User: The target is a glutaredoxin family protein from the Cyanobacteriota/Melainabacteria group.

Target sequence: MNCFSVFEKLWQRLKPQVESSRFAGFDLTKQPDELVLYKFDRCIFCQRVMGFIRQHQLPVSYRDVQETPAYRQELFQLTGRTQVPCLVIDGQPMLESADIVAYLRHIYVSADKPTHAS

Starting nanobody, numbered sequentially rather than by an antibody scheme: EVQLLESGGGLVQPGGSLRLSCAASGRTSSLVLMGWFRQAPGKGREFVATITVEDDFTYYGDSVKGRFTISRDNSKNTAYLQMNSLRAEDTAVYYCAAGNSETYDSEDEKSYEYWGQGTQVTVSS

Folding the sequences together gives this model.
Amino acid sequence: MNCFSVFEKLWQRLKPQVESSRFAGFDLTKQPDELVLYKFDRCIFCQRVMGFIRQHQLPVSYRDVQETPAYRQELFQLTGRTQVPCLVIDGQPMLESADIVAYLRHIYVSADKPTHAS
Amino acid sequence: EVQLLESGGGLVQPGGSLRLSCAASGRTSSLVLMGWFRQAPGKGREFVATITVEDDFTYYGDSVKGRFTISRDNSKNTAYLQMNSLRAEDTAVYYCAAGNSETYDSEDEKSYEYWGQGTQVTVSS
């Protein structure tokens, strides 16, 4: 009896749902009008995201939740949490540094890194 | 459950070097962060350095920046702390720490769920 054929059929049914859920609710087909990162410098995950932003010179505004306590209140109103980093994309919050980097890479840094020399 | 085991501590002269190791075992696939803290006699635990498991991004405490280097061997689930230019004030028990979720303040010991037993580093002439 071949157990792998049943598993393979289940995997094919579930695979698209797993991929789409990572960025559910975010528009991946166009660049956003406004990007705001809520951050704290002693957070290594914030440093990871800010490093990526600097490397690619991305158009992201920063809101430091330690330097400006009002931004911590804004973050809580948006997400119900004080977790950083949080990237707000046209008003919609995204948590988790790995997802934030993957989103920014997809939107601003394509795999074919086009050059205008062509 | 994750277990952390430190090694590499010892006695060293000022200006010398030591390399600490921290081997992680158990359910290590959930780890996102590994780091080092230290505790000198009569003091609280002080943040030393931390590294992300996914992509080896590093972050250092001000007192060790430029002298210590944190690194990892992913194939062994092991973090390393290379300590150079050691000073008497580096004398402490060094603790490996690991976390399984993104944290607000990477210098806060409350951000780490798992801890090793510690290894003694003594810098003395």
């Amino acid at each position: 009896m071949n157990c792998f054929s049943v598993f393979e059929k289940l995997w094919q049914r579930l695979k698209p749902q797993v991929e789409s859920s990572r960025f559910a609710g975010f528009d991946l087909t166009k660049q956003p009008d406004e990007l705001v990162l809520y951050k704290f410098d002693r957070c290594i995950f914030c440093q990871r995201v800010m490093g990526f932003i600097r490397q690619h010179q991305l158009p992201v505004s920063y809101r430091d939740v330690q330097e400006t306590p009002a931004y911590r209140q804004e973050l809580f109103q948006l997400t119900g949490r004080t977790q950083v980093p949080c990237l707000v994309i046209d008003g919609q919050p995204m948590l988790e540094s790995a997802d934030i980097v993957a989103y920014l890479r997809h939107i601003y840094v394509s795999a074919d890194k086009p050059t205008h020399a062509s | 459950e994750v277990q952390l085991l430190e090694s590499g501590g010892g006695l060293v002269q000022p200006g010398g070097s030591l390399r600490l190791s921290c081997a992680a075992s158990g359910r290590t696939s959930s780890l996102v962060l590994m780091g080092w803290f230290r505790q000198a006699p009569g003091k609280g635990r002080e943040f030393v350095a931390t590294i992300t498991v996914e992509d080896d991004f590093t972050y250092y405490g001000d007192s060790v920046k430029g002298r210590f280097t944190i690194s990892r061997d992913n194939s062994k689930n092991t973090a390393y702390l290379q300590m150079n230019s050691l000073r008497a004030e580096d004398t402490a028990v060094y603790y490996c720490a690991a976390g399984n979720s993104e944290t607000y303040d990477s210098e806060d010991e409350k951000s780490y769920e798992y801890w090793g037993q510690g290894t003694q580093v003594t810098v003395s002439s």

Model: Every structure and every effect on binding described here comes from computation, not from experiment.

User: The first trial combines G99A and T103I in the binder's CDR3. What happens?

Model: The pair comes out ahead of the starting design in the prediction. Thr103 only grazes the target's Cys43, Phe45 and Val84, whereas Ile103 packs against Phe45, a natural partner for a hydrophobic side chain. Position 99 has no lasting target contact as either glycine or alanine, and the binder's Ser106 stops packing against the target's Ile44. The new contact with Phe45 may help, but neither replacement is tested alone, so neither can take the credit. Both are carried forward, and this design becomes the reference for comparison.

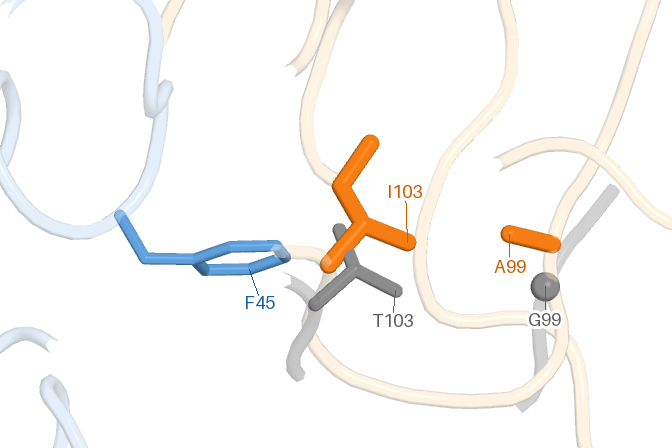
T103I and G99A are shown with the target's Phe45, with old side chains in gray, new ones in orange and target residues in blue. These views use one predicted model apiece and draw its polar contacts as dashes; only those that persist from model to model count as bonds in the text.

User: What about D105G, also in CDR3?

Model: Predicted binding is far weaker. In the reference, Asp105 lies against the target's Phe40 and Arg42 and forms a salt bridge with that arginine. With glycine, the model cannot place the binder with confidence, so there are no reliable new contacts to describe. Losing the side chain removes both charge and packing, and may also loosen the loop. Asp105 stays.

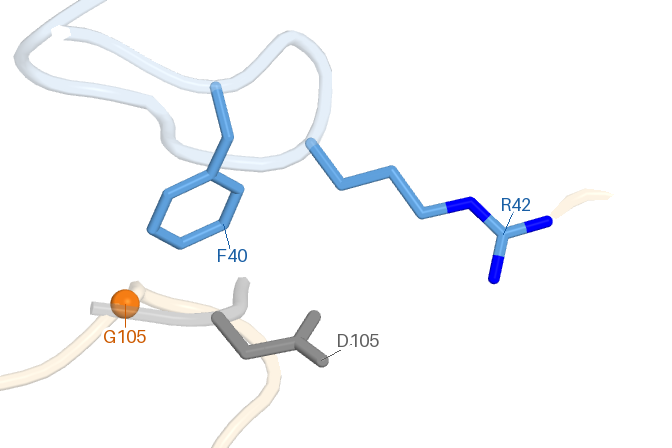
D105G is shown with the target's Phe40 and Arg42.

User: How do T50E in CDR2 and E107Q in CDR3 fare together?

Model: They fall far behind in the prediction. Glu107 packs against the target's Arg42 and pairs with its charge, while neutral Gln107 makes no steady contact. Glu50 still touches the target's Ile44, as threonine does, but puts a charge beside a hydrophobic side chain.

Elsewhere, the binder's Thr52 gains contact with the target's Arg48, but Glu54 loses its salt bridge to that residue. The binder's Ile103 and Tyr104 also lose their packing on the target's Phe45 and Val65, respectively. Either replacement could be responsible, and neither is kept.

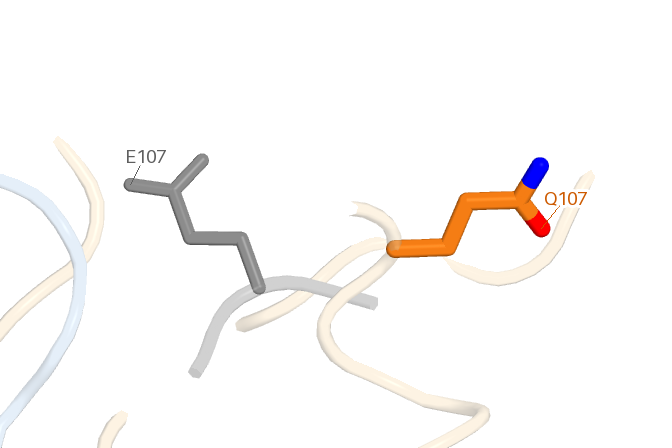
E107Q is shown with the old binder laid onto the new pose, and no target residue is near enough to be drawn.

User: What does F57S do in CDR2?

Model: It is predicted to impair binding severely. The ring of Phe57 covers Ile44, Gln47 and Arg48 on a target helix, and the serine variant has no dependable pose. A small polar side chain probably leaves too much of that surface uncovered, so the reference keeps its phenylalanine.

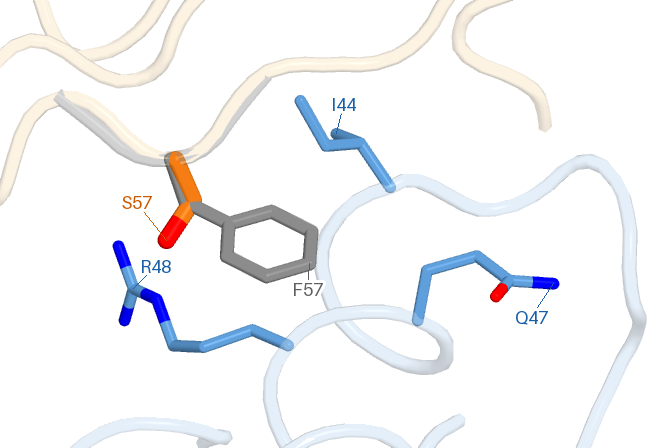
F57S is shown with the target's Ile44, Gln47 and Arg48, with the variant laid onto the earlier design's pose.

User: And if position 105 takes asparagine, D105N?

Model: The prediction puts it far behind the reference. Asn105 still packs against the target's Phe40, but aspartate's packing and salt bridge with Arg42 are gone. Next door, the binder's Ser106 loses a hydrogen bond to the Arg42 backbone while regaining contact with the target's Ile44. Asparagine is nearly the same size as aspartate, which suggests that the negative charge matters here. The replacement is dropped.

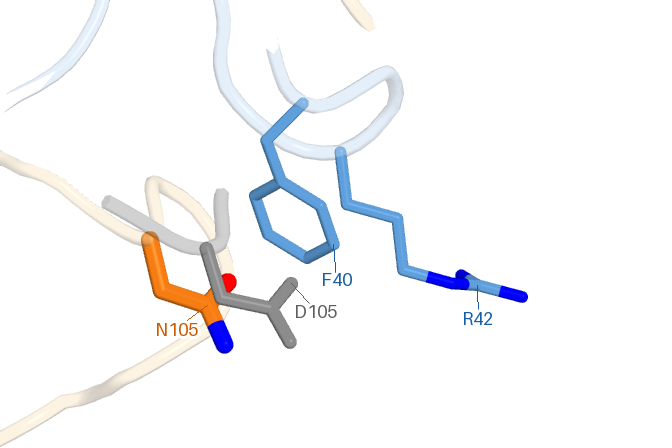
D105N is shown with the target's Phe40 and Arg42.

User: What is the effect of F57E?

Model: Predicted binding is much weaker, and Phe57 stays. The ring's contacts with the target's Ile44, Gln47 and Arg48 give way to a complex too uncertain to interpret. Glutamate could in principle pair with Arg48, but the binder's Glu54 and Asp55 already do so in the starting design. Taken with the serine result, this suggests that position 57 needs hydrophobic bulk.

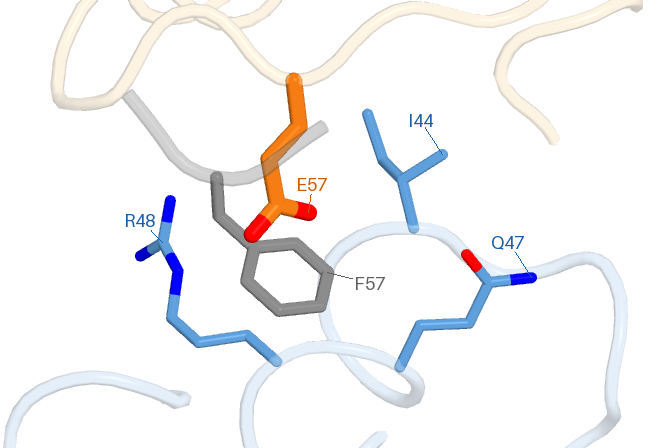
F57E is shown with the target's Ile44, Gln47 and Arg48.

User: Elsewhere in CDR2, how does T52Q do?

Model: This replacement is predicted to be very harmful. Thr52 sits against the target's Ile44 and Phe45, and with glutamine the model finds no convincing placement for the binder. A longer side chain ending in a polar amide plausibly fits poorly against those two hydrophobic residues. The reference is unchanged.

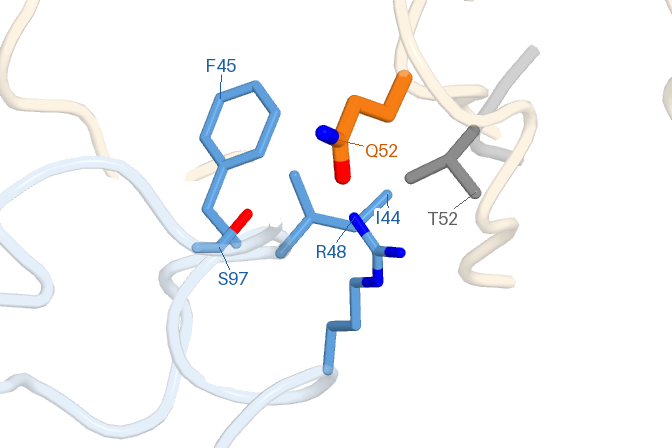
T52Q is shown with the target's Ile44, Phe45, Arg48 and Ser97.

User: What comes of S111E in CDR3?

Model: It is predicted to improve binding. Neither serine nor glutamate at 111 has a steady contact with the target. The changes elsewhere are losses: the binder's Ile103 no longer packs on the target's Phe45, and Tyr104 gives up its hydrogen bond to the target's Arg72. The contacts therefore do not explain the gain, though an effect on loop shape or overall charge is possible. Glu111 joins Ala99 and Ile103 in the reference.

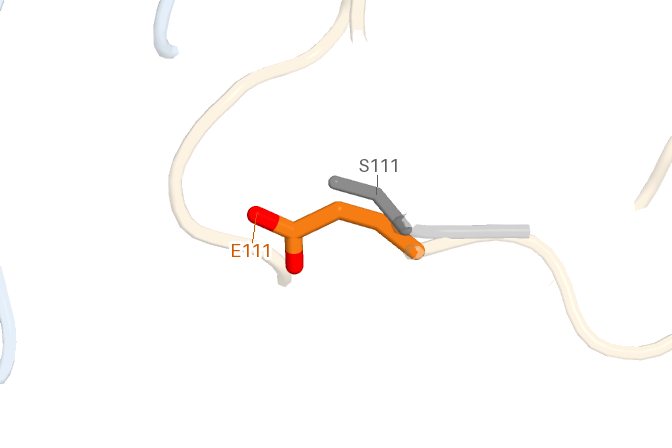
S111E is shown, with no target residue close enough to be drawn.

User: How does T52I compare with that reference?

Model: It comes out ahead in the prediction. Thr52 here touches the target's Ile44, Phe45 and Arg48, and Ile52 packs against the same residues. The binder's Val32 in CDR1 also regains contact with Phe45, and Tyr104 recovers its hydrogen bond to Arg72.

Isoleucine keeps threonine's branching close to the backbone but is wholly nonpolar. Given the glutamine result, the likely lesson is that this spot suits a branched hydrophobic side chain. Ile52 is carried into the reference.

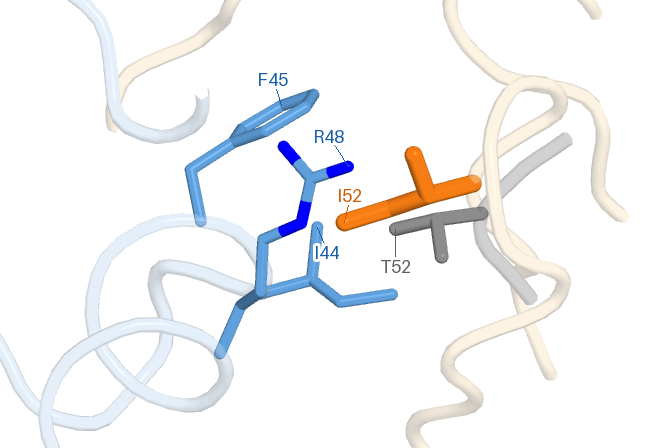
T52I is shown with the target's Ile44, Phe45 and Arg48.

User: What happens with D105E?

Model: Predicted binding is weaker. Like aspartate, Glu105 packs against the target's Phe40 and Arg42 and forms the salt bridge, but the binder's Glu107 loses its own salt bridge to Arg42. The extra methylene may disturb an arrangement in which two acids share one arginine. The predicted setback is milder than with glycine or asparagine, consistent with charge mattering most and length refining the fit. Asp105 is retained.

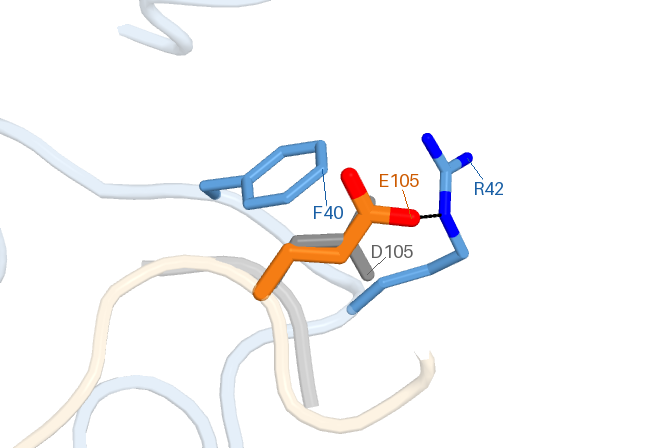
D105E is shown with the target's Phe40 and Arg42.

User: And leucine at position 57, F57L?

Model: It is predicted to be harmless, though no improvement. Leu57 packs only on the target's Arg48, without phenylalanine's contacts to Ile44 and Gln47. Those contacts and the aromatic ring thus seem dispensable here. Since serine and glutamate fare so poorly, what probably counts is a sizeable nonpolar group against the long side chain of Arg48. With nothing gained, the reference keeps Phe57.

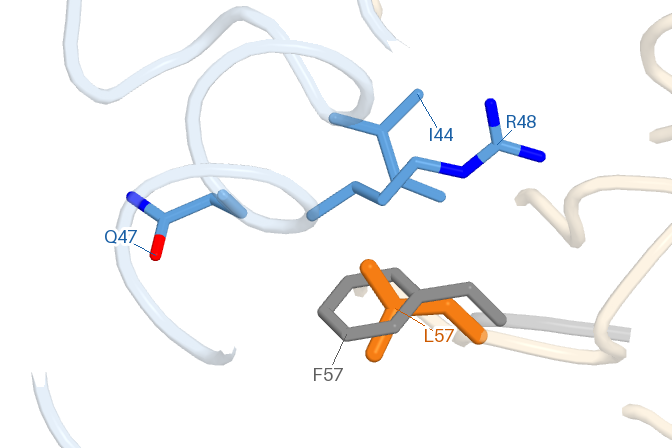
F57L is shown with the target's Ile44, Gln47 and Arg48.

User: What does E54D do in CDR2?

Model: Predicted binding is about the same. Both Glu54 and Asp54 form a salt bridge with the target's Arg48. Unlike position 105, this site appears to accept either length of acid, perhaps because the flexible arginine can adjust. Glu54 stays in the reference.

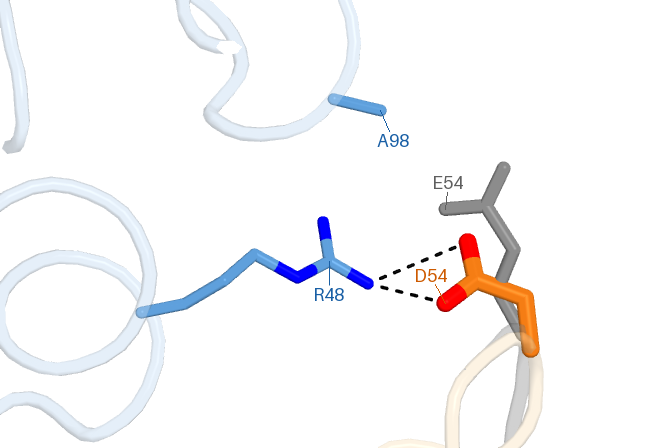
E54D is shown with the target's Arg48 and Ala98.

User: How about Y104F in CDR3?

Model: The prediction leaves it level with the reference. Tyr104 packs against the target's Phe40, Val65 and Val84 and makes hydrogen bonds to Gln66 and Arg72. Phe104 has no hydroxyl and loses both bonds, but it keeps the packing and also lies against Arg72. The ring seems to do most of the work, perhaps because the hydrogen bonds only repay the cost of taking the hydroxyl out of water. Tyr104 is kept.

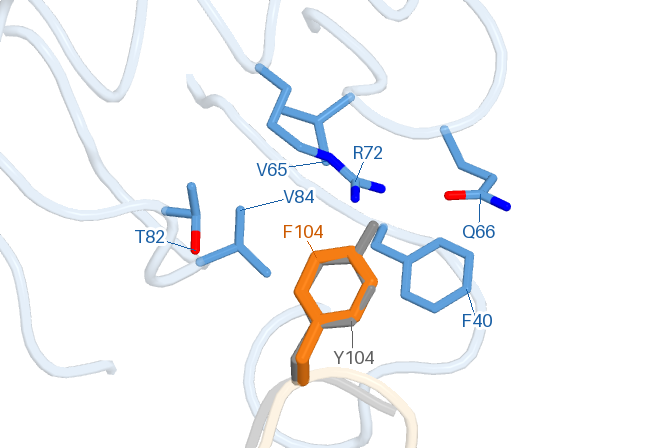
Y104F is shown with the target's Phe40, Val65, Gln66, Arg72, Thr82 and Val84.

User: What is the outcome of I51P in CDR2?

Model: It is predicted to impair binding greatly. Isoleucine and proline alike only brush the target's Ile44, so direct contact says little. Nearby, the binder's Glu54 loses its salt bridge with the target's Arg48, while Asp55 gains packing against that arginine. Proline restricts the backbone and lacks an amide hydrogen, so it may distort the strand that supports CDR2. Ile51 stays.

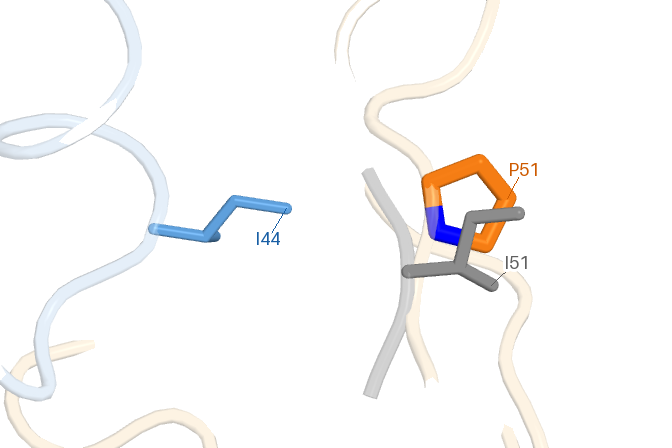
I51P is shown with the target's Ile44.

User: What about F57Y together with I103H?

Model: This pair comes out behind in the prediction. Tyr57 keeps phenylalanine's packing on the target's Ile44, Gln47 and Arg48 and adds a hydrogen bond to the Gln47 backbone. His103 packs on the target's Phe45, whereas Ile103 in this reference only grazes Phe45 and Cys43. The added contacts do not account for the decline. Partly burying polar groups may carry a cost, but the effect cannot be assigned to either replacement, and neither is adopted.

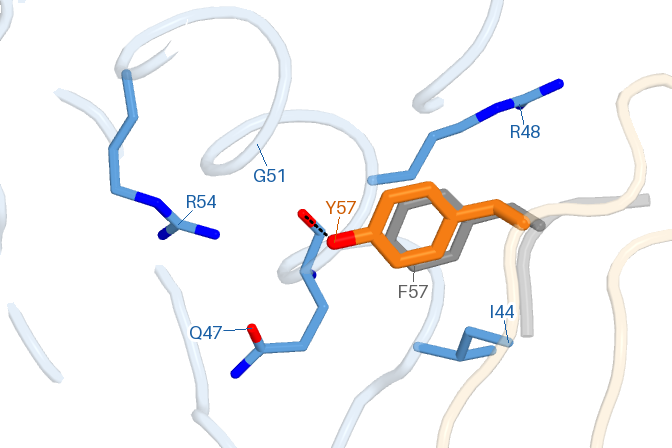
F57Y is shown with the target's Ile44, Gln47, Arg48, Gly51 and Arg54.

User: Which design is best overall?

Model: It is the reference carrying T52I, G99A, T103I and S111E. Its predicted binding is far stronger than that of the starting design, and its interface is modelled with confidence.

Final sequence: EVQLLESGGGLVQPGGSLRLSCAASGRTSSLVLMGWFRQAPGKGREFVATIIVEDDFTYYGDSVKGRFTISRDNSKNTAYLQMNSLRAEDTAVYYCAAANSEIYDSEDEKEYEYWGQGTQVTVSS

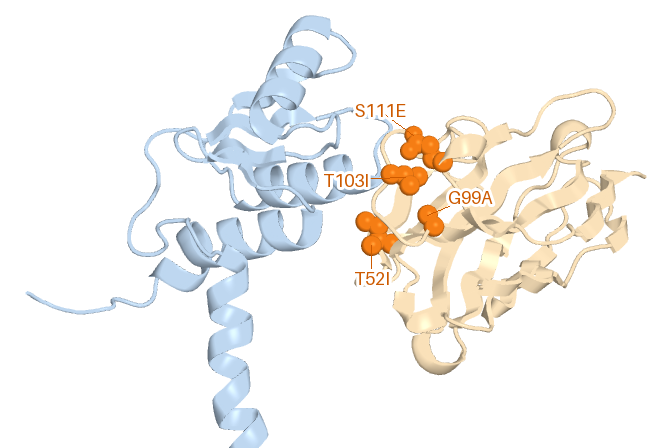
The whole final complex is shown with the target in pale blue, the binder in pale orange and the side chains that differ from the start as orange spheres.

User: What does this target want from a binder?

Model: The predictions favor hydrophobic cover for the target's Ile44 and Phe45, with acids for the flanking Arg42 and Arg48. The binder's Val32, Leu33, Thr50, Ile52, Phe57 and Tyr59 supply the cover. Position 52 does best with isoleucine among the residues tried, and 57 needs nonpolar bulk, either phenylalanine or leucine.

For Arg42, the predictions favor aspartate at binder position 105, supported by Glu107 and the backbone hydrogen bonding of Ser106. Arg48 pairs with the binder's Asp55 and either acid at 54. An aromatic ring at 104 fits against the target's Phe40, Val65 and Val84, with the hydroxyl optional. The binder's Glu102 hydrogen-bonds to the target's Ser97 despite sitting near the like-charged Glu96, but no trial probes it. Glu111 is favored without a steady contact, and Ala99 and Ile103 only as a pair.

The changes to avoid are removing or lengthening the acid at 105, serine or glutamate at 57, glutamine at 52 and proline at 51. The combinations T50E with E107Q and F57Y with I103H are also disfavored, and the latter shows that extra contacts alone need not strengthen predicted binding.